# Fitting an antibody to a bacterial pleckstrin homology domain

A methionine sits on a loop of our target, a bacterial pleckstrin homology domain-containing protein. With the valine next door, it offers a greasy handhold beside strands rich in acids and amides. The binder is an antibody Fv.

Target sequence: MGLFKSGDNKAKHREHAEEFLFEGEELKGTYGLMVDFVAFTSHRILFVDRSLMSKSRSVVVSIPYSKIEECAIEKTGMFSFSNNIEIATKSKTHELQFLKDSDVMEFYRELTERMCRG

Starting design: VH: EVQLVESGGGLVQPGGSLRLSCAASGFDLEYSPMHWVRQAPGKGLEWVAYINPYDGSTSYADSVKGRFTISADTSKNTAYLQMNSLRAEDTAVYYCARFQFMRGGTLDYWGQGTLVTVSS VL: DIQMTQSPSSLSASVGDRVTITCRASQSFFNYLAWYQQKPGKAPKLLIYSASNLQSGVPSRFSGSRSGTDFTLTISSLQPEDFATYYCQQYDSSTNSLTFGQGTKVEIK

Predicted structure:
Amino acid sequence: MGLFKSGDNKAKHREHAEEFLFEGEELKGTYGLMVDFVAFTSHRILFVDRSLMSKSRSVVVSIPYSKIEECAIEKTGMFSFSNNIEIATKSKTHELQFLKDSDVMEFYRELTERMCRG
Amino acid sequence: EVQLVESGGGLVQPGGSLRLSCAASGFDLEYSPMHWVRQAPGKGLEWVAYINPYDGSTSYADSVKGRFTISADTSKNTAYLQMNSLRAEDTAVYYCARFQFMRGGTLDYWGQGTLVTVSS
Amino acid sequence: DIQMTQSPSSLSASVGDRVTITCRASQSFFNYLAWYQQKPGKAPKLLIYSASNLQSGVPSRFSGSRSGTDFTLTISSLQPEDFATYYCQQYDSSTNSLTFGQGTKVEIK
């Protein structure tokens, strides 16, 4: 038996993500972004996109794994990756900027596994 | 309505100090990384500094490292640029601008700028 | 250290002309390039984000594109209000820094 944990799972991010879960949905992990977080659940990813027009407003974006067309990561050296992951849907491409020390390859593997197996 | 208003510019002698303010309204600075960008008279745009008030991280252009300090007070929704050891080449209009990291790393709203003149 | 080369430095064109401005930037896969318009005495205004996306409120005659390391701003039919200086800007996510092109002054004949 191996121990495996995906995400950095900061308590404030998990607490915030849990507000949006439906009955029976499991929160699998969270990763910090430059601002806020991205969460992956048993059914979807969700992340916060801050509103440009209103002080207290933001957009919570949910993307079911079956609706993700592509996930892109850039290798920037022999052992390094860009902090950016692009997630393409039929309607638009989303850009997620991870914190500098994030394991973006772990996120990429987790997301692509769920895209392929789900 | 999103607004950014710079203040604190003026005339200062070389070696002097000045503190610029960037008052934000219509959005929460706590969740909005921001940059200072300057423009010398008749010249192009030059990046100066970055702050992300969410995690406190900062970065600076080489030309200002060690002399300028960017900071934010999220309770006042205001960012600051402390400028020390000023030189004639620091003469410029200084803009603060809101950063959109989910939009390709762009500056979507700019203040009107505040003029700093460094002259003996 | 990202090297940015914007060309031309200036151009003159007539109302209705197609205008093209080019910015050579980093070879990153991701489109971390923006275009700004600046009129005399005013702050810059964002036109294009992520290389090709039109900012809200910007006329559809403006467009952006990428081919390799060459990024292009096109004005399909130049209008009198398009007399301005244009800048490209690249974002370096590893250092959270920005680099601006040198600018292109567009003058209307």

Antibody residues carry H: or L: for the heavy or light chain, while target residues, like that methionine, M34, have no prefix. Numbering is sequential along each chain. All structures and binding effects here are computed rather than measured, and may be mistaken.

At the start, the heavy chain gathers around M34 and V35, and the first light-chain binding loop, CDR-L1, lies across E74, N84 and E86. Each mutant is built on the running best and compared with it.

## H:F101W/L:N96M

H:F101 in CDR-H3 rests against M34, V35 and Q97, while L:N96 in CDR-L3 only grazes M34. In the model, this mutant behaves as an improved binder and becomes the running best.

The tryptophan adds L33 and L96 to the old contacts, and L:M96 settles against M34. L:Y91 gains a hydrogen bond to Q97, though H:G26 loses one to K55. Burying more nonpolar surface probably helps, but either swap could be responsible.

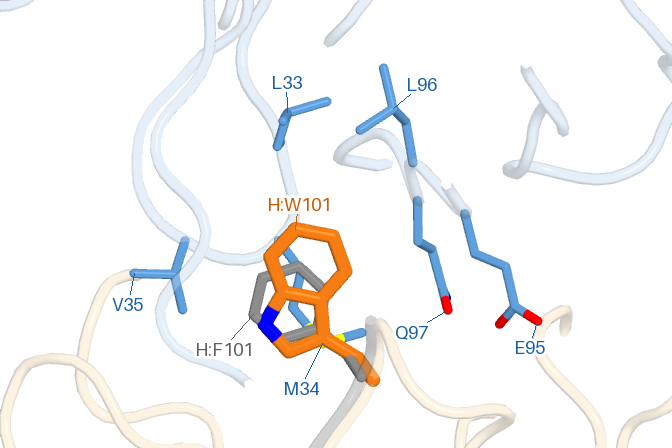
H:F101W beside L33, M34, V35, L96 and Q97, with the old side chain gray, the new one orange and target residues blue. In every panel, a dashed line is a polar contact in that particular model; a bond that most other predictions lack is treated as absent in the text.

## H:Y54R/H:M102L

H:Y54 in CDR-H2 lies against V35 and D36 and hydrogen-bonds to H13 and the D36 backbone. H:M102 in CDR-H3 touches F47 and D49. Checked in silico, the pair looks like a severe downgrade and is dropped.

No reliable binding pose emerges, so there are no new contacts to explain the loss.

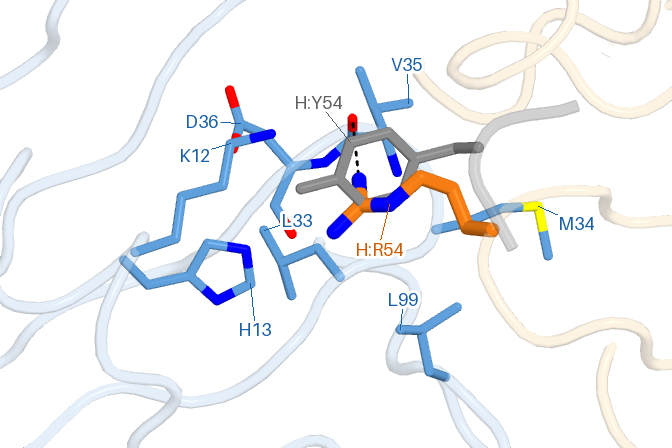
H:Y54R near K12, H13, V35 and D36.

## L:Y32F

L:Y32 in CDR-L1 leans on N84 and hydrogen-bonds to it. The computed verdict is a gain, and the swap joins the running best.

Phenylalanine keeps the contact without the bond, and L:F29 now reaches E86. Perhaps the hydroxyl's bond did not repay the cost of taking it out of water.

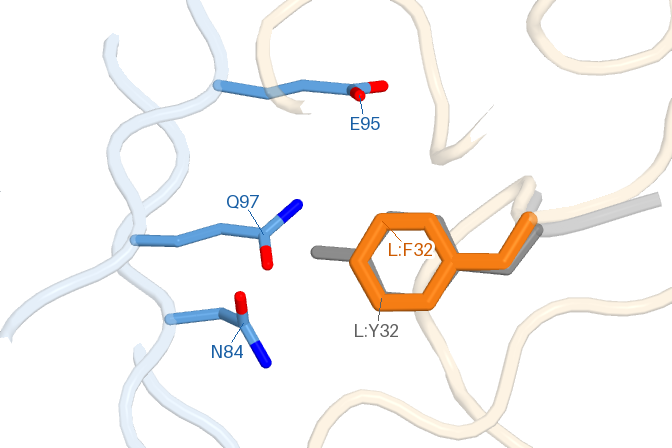
L:Y32F with N84, E95 and Q97.

## H:G26S/H:Y50W

In the current running best, H:G26 in CDR-H1 again shares a backbone hydrogen bond with K55. H:Y50 in CDR-H2 brushes M34. The swaps seem to diminish predicted affinity and are left behind.

Serine loses the bond, tryptophan gets no better hold on M34, and H:W101 slips off L96. The extra bulk apparently buys nothing to offset those losses.

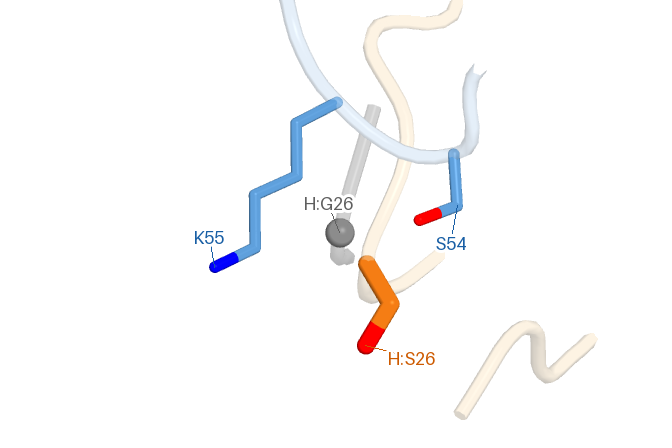
H:G26S next to S54 and K55.

## H:Y54I/H:G104L

H:Y54 bridges H13 and D36, and H:G104 in CDR-H3 bonds to E95 through its backbone. Against this target, the mutant is predicted to be a far worse binder than the running best.

The model cannot place it with confidence. Lost tyrosine bonds and crowding at the glycine are both plausible causes.

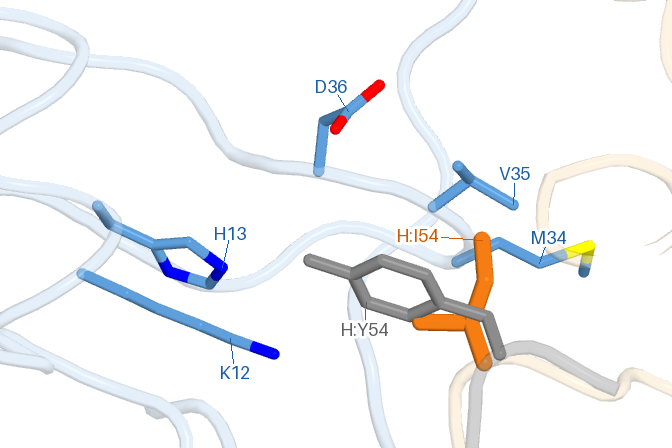
H:Y54I laid onto the earlier design's pose, near H13, V35 and D36.

## H:D55N/H:D108Q

H:D55 in CDR-H2 only skims L99, as H:D108 in CDR-H3 does S51. Engineered into the running best, these swaps greatly loosen modelled binding.

No dependable pose appears, and such faint contacts don't explain why. Both swaps remove a negative charge, which might matter for loop shape or electrostatics.

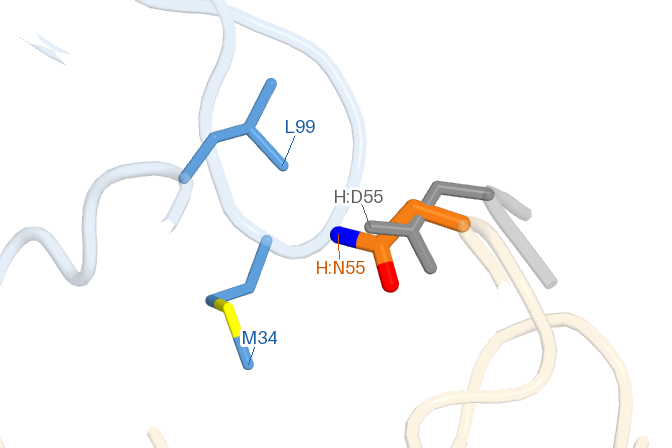
H:D55N with M34 and L99.

## H:G104P/L:F30M

H:G104 makes its backbone bond to E95, while L:F30 in CDR-L1 covers E74, N84 and E86. This mutant behaves as a badly compromised binder in the prediction.

Proline touches E95 but has no backbone NH to donate, and H:W101 loses L96 and Q97. Methionine holds only E74, adding a backbone bond there. Either loop could account for the damage.

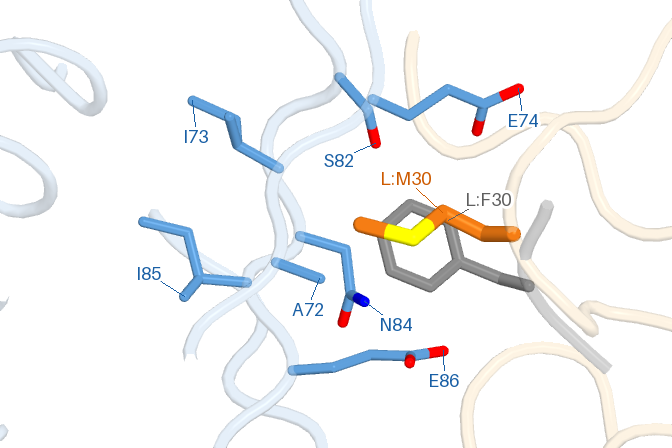
L:F30M among E74, N84 and E86.

## L:S28R

L:S28 in CDR-L1 hydrogen-bonds to E74. Checked computationally, arginine looks like a wash, so serine stays.

Despite its opposite charge, the arginine hardly meets E74. A nearby acid does not guarantee a salt bridge.

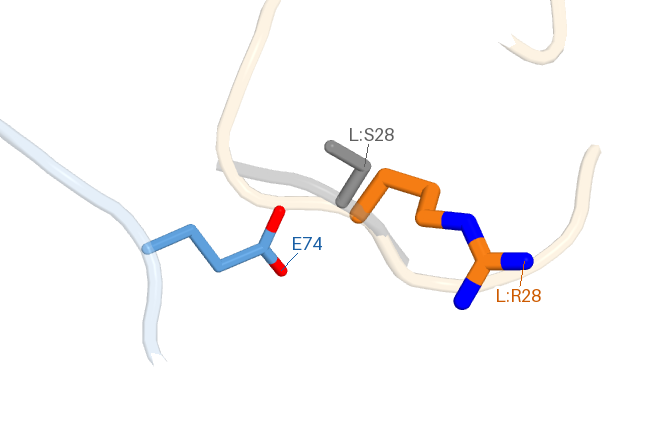
L:S28R beside E74.

## H:M102Y/L:F32H

H:M102 sits against F47 and D49, and L:F32 against N84. The predicted verdict is a loss.

Tyrosine leaves F47, lies along D49, R50 and S51, and bonds to the V48 backbone. Histidine trades N84 for a hydrogen bond to E95. The new polar bonds seem not to make up for the altered packing.

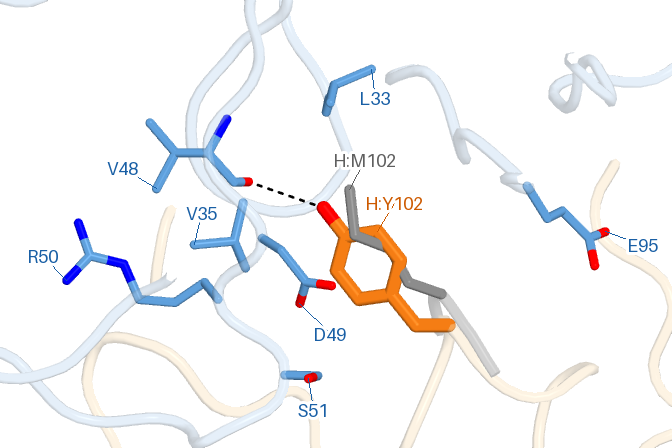
H:M102Y with V48, D49, R50 and S51.

## H:N52I/H:Y54E

In CDR-H2, H:N52 bonds to the M34 backbone, and H:Y54 engages H13, V35 and D36. These swaps seem to diminish computed affinity sharply.

Isoleucine contacts M34 and L99, and glutamate forms a salt bridge with K12. Both residues' original hydrogen bonds are gone, which likely outweighs the additions.

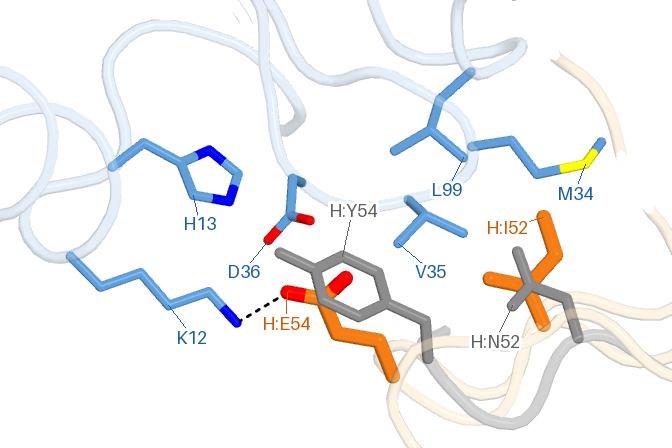
H:N52I/H:Y54E near K12, H13, M34, D36 and L99.

## H:M102Y

This time H:M102, the partner of F47 and D49, changes alone. The mutant is expected to be a worse binder than the running best.

Tyrosine keeps both partners, bonds to the V48 backbone and touches S51, while H:R103 shifts from S51 to L52. H:R103 loses that packing in both mutants with this tyrosine, suggesting that the ring displaces its neighbour.

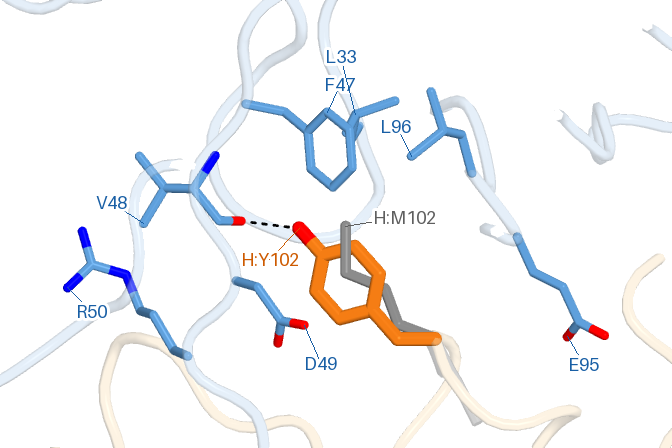
H:M102Y with F47, V48 and D49.

## L:S28M

Methionine replaces the serine that hydrogen-bonds to E74. Built into the running best, the swap roughly preserves predicted binding and is not kept.

It finds no lasting contact, and L:F29 loses its backbone bond to E74. Together with the arginine result, this suggests the serine's bond is dispensable.

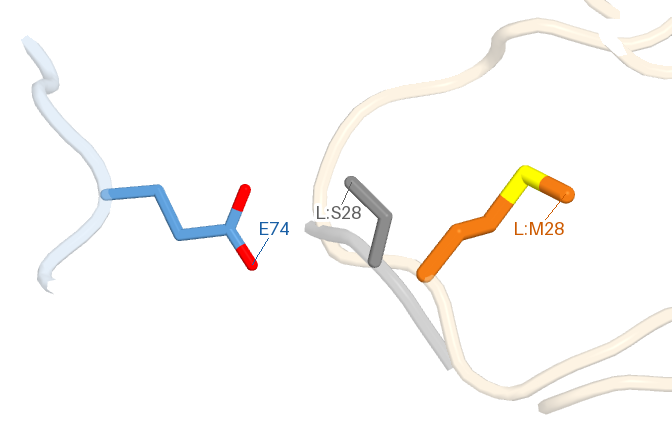
L:S28M beside E74.

## L:F29G/L:S93Y

L:F29 in CDR-L1 spans A72, E74 and E86, and L:S93 in CDR-L3 bonds to N84. As modelled, the mutant behaves as a much weaker binder.

Tyrosine reaches S82, N83 and Q97, but glycine retains just a trace of contact with E74, and both its neighbours lose interactions. Removing the ring may unsettle the whole loop.

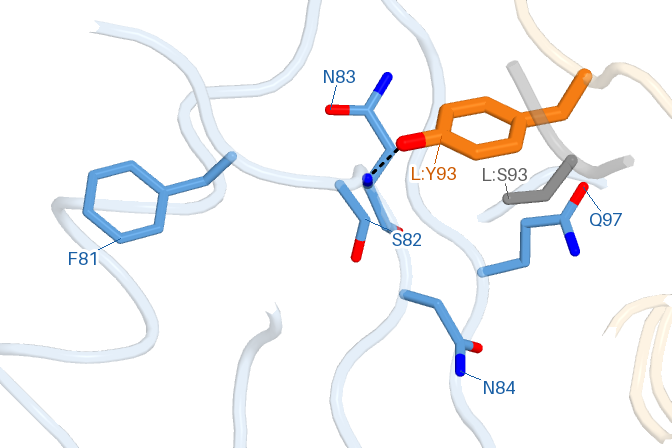
L:S93Y near S82, N83, N84 and Q97.

## L:F30L/L:Y91K

L:F30 covers E74, N84 and E86, while L:Y91 in CDR-L3 both presses on Q97 and bonds to it. In silico, this looks like a major downgrade.

Leucine lets go of N84, and lysine keeps a bond to Q97 without the packing. Flat rings may cover these strands better than aliphatic chains do.

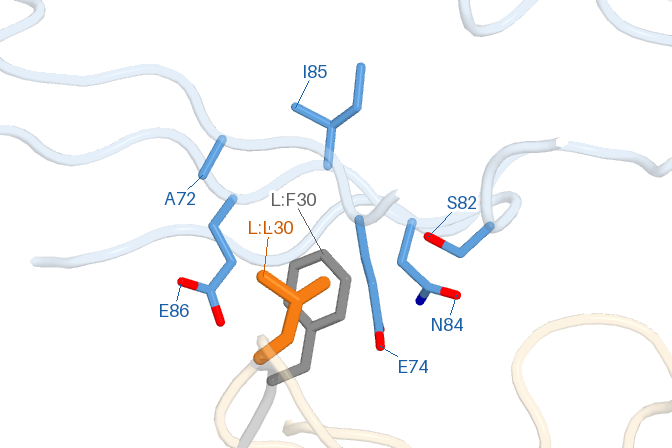
L:F30L among E74, N84 and E86.

## H:G104Y

H:G104, with its backbone bond to E95, now changes alone. The computed verdict is a heavy loss.

No convincing pose is found. The leucine and proline mutants, though they carried other swaps, fit the same inference: there is little room for a side chain here.

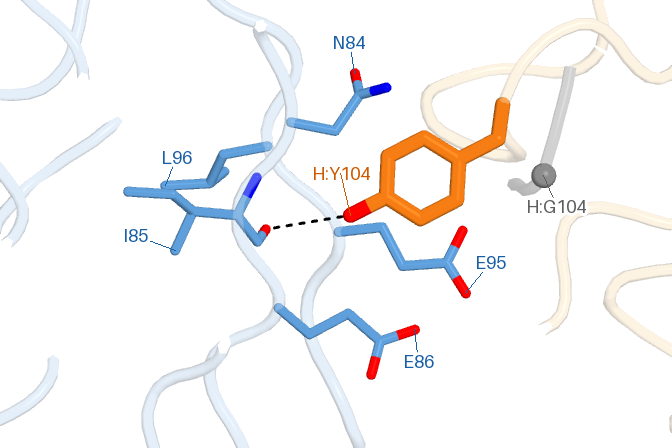
H:G104Y with N84, E86 and E95.

## H:Y50F/L:F29Y

H:Y50 just reaches M34, and L:F29 lies over A72, E74 and E86. The swaps seem to enhance predicted affinity, and both are carried forward.

H:F50 now sits against M34, while L:Y29 keeps A72 and E74 and hydrogen-bonds to E86. A hydroxyl leaves a greasy patch and another arrives beside an acid. Both make chemical sense, but neither is tested alone.

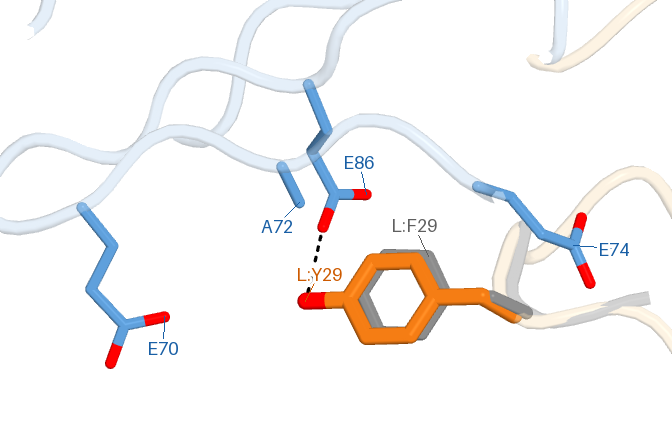
L:F29Y with A72, E74 and E86.

## H:Y50F/H:F101W/L:F29Y/L:Y32F/L:N96M

These swaps together give the overall best design, predicted to bind far better than the start, with a confidently modelled interface.

Final design: VH: EVQLVESGGGLVQPGGSLRLSCAASGFDLEYSPMHWVRQAPGKGLEWVAFINPYDGSTSYADSVKGRFTISADTSKNTAYLQMNSLRAEDTAVYYCARFQWMRGGTLDYWGQGTLVTVSS VL: DIQMTQSPSSLSASVGDRVTITCRASQSYFNFLAWYQQKPGKAPKLLIYSASNLQSGVPSRFSGSRSGTDFTLTISSLQPEDFATYYCQQYDSSTMSLTFGQGTKVEIK

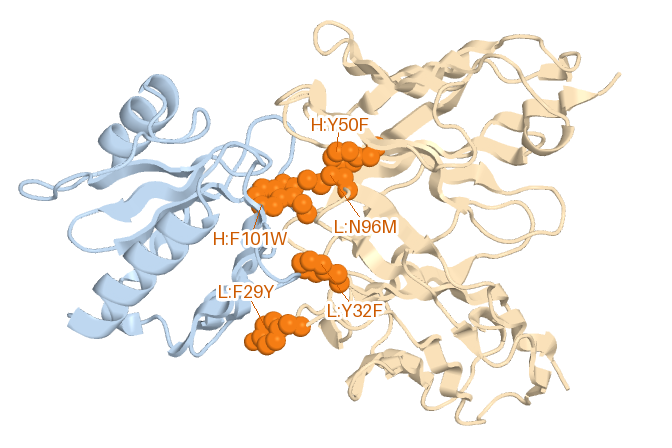
The whole final complex, with the target pale blue, the binder pale orange and side chains that differ from the start as orange spheres.

## What this target wants

Around M34 and V35, the predictions favor a nonpolar enclosure. H:W101, H:F50 and L:M96, all introduced in paired swaps, join H:Y31, H:P33 and H:F99. Beside them, H:N52 and H:Y54 supply hydrogen bonds. Every mutant replacing H:Y54 fares far worse, though always with a second swap.

Over the polar strands, the predictions favor aromatic rings: L:Y29 at E74 and E86, L:F30 and L:F32 at N84, and L:Y91 at Q97. Hydroxyls need judging case by case, since L:F32 does better without one. L:S28 tolerates both replacements tried.

In CDR-H3, they favor flexible H:M102 over tyrosine and a bare H:G104 beside E95. Avoid adding bulk at that glycine, stripping rings from CDR-L1, or neutralizing H:D55 and H:D108 together. Be wary, too, of any new hydrogen bond or salt bridge that costs existing packing.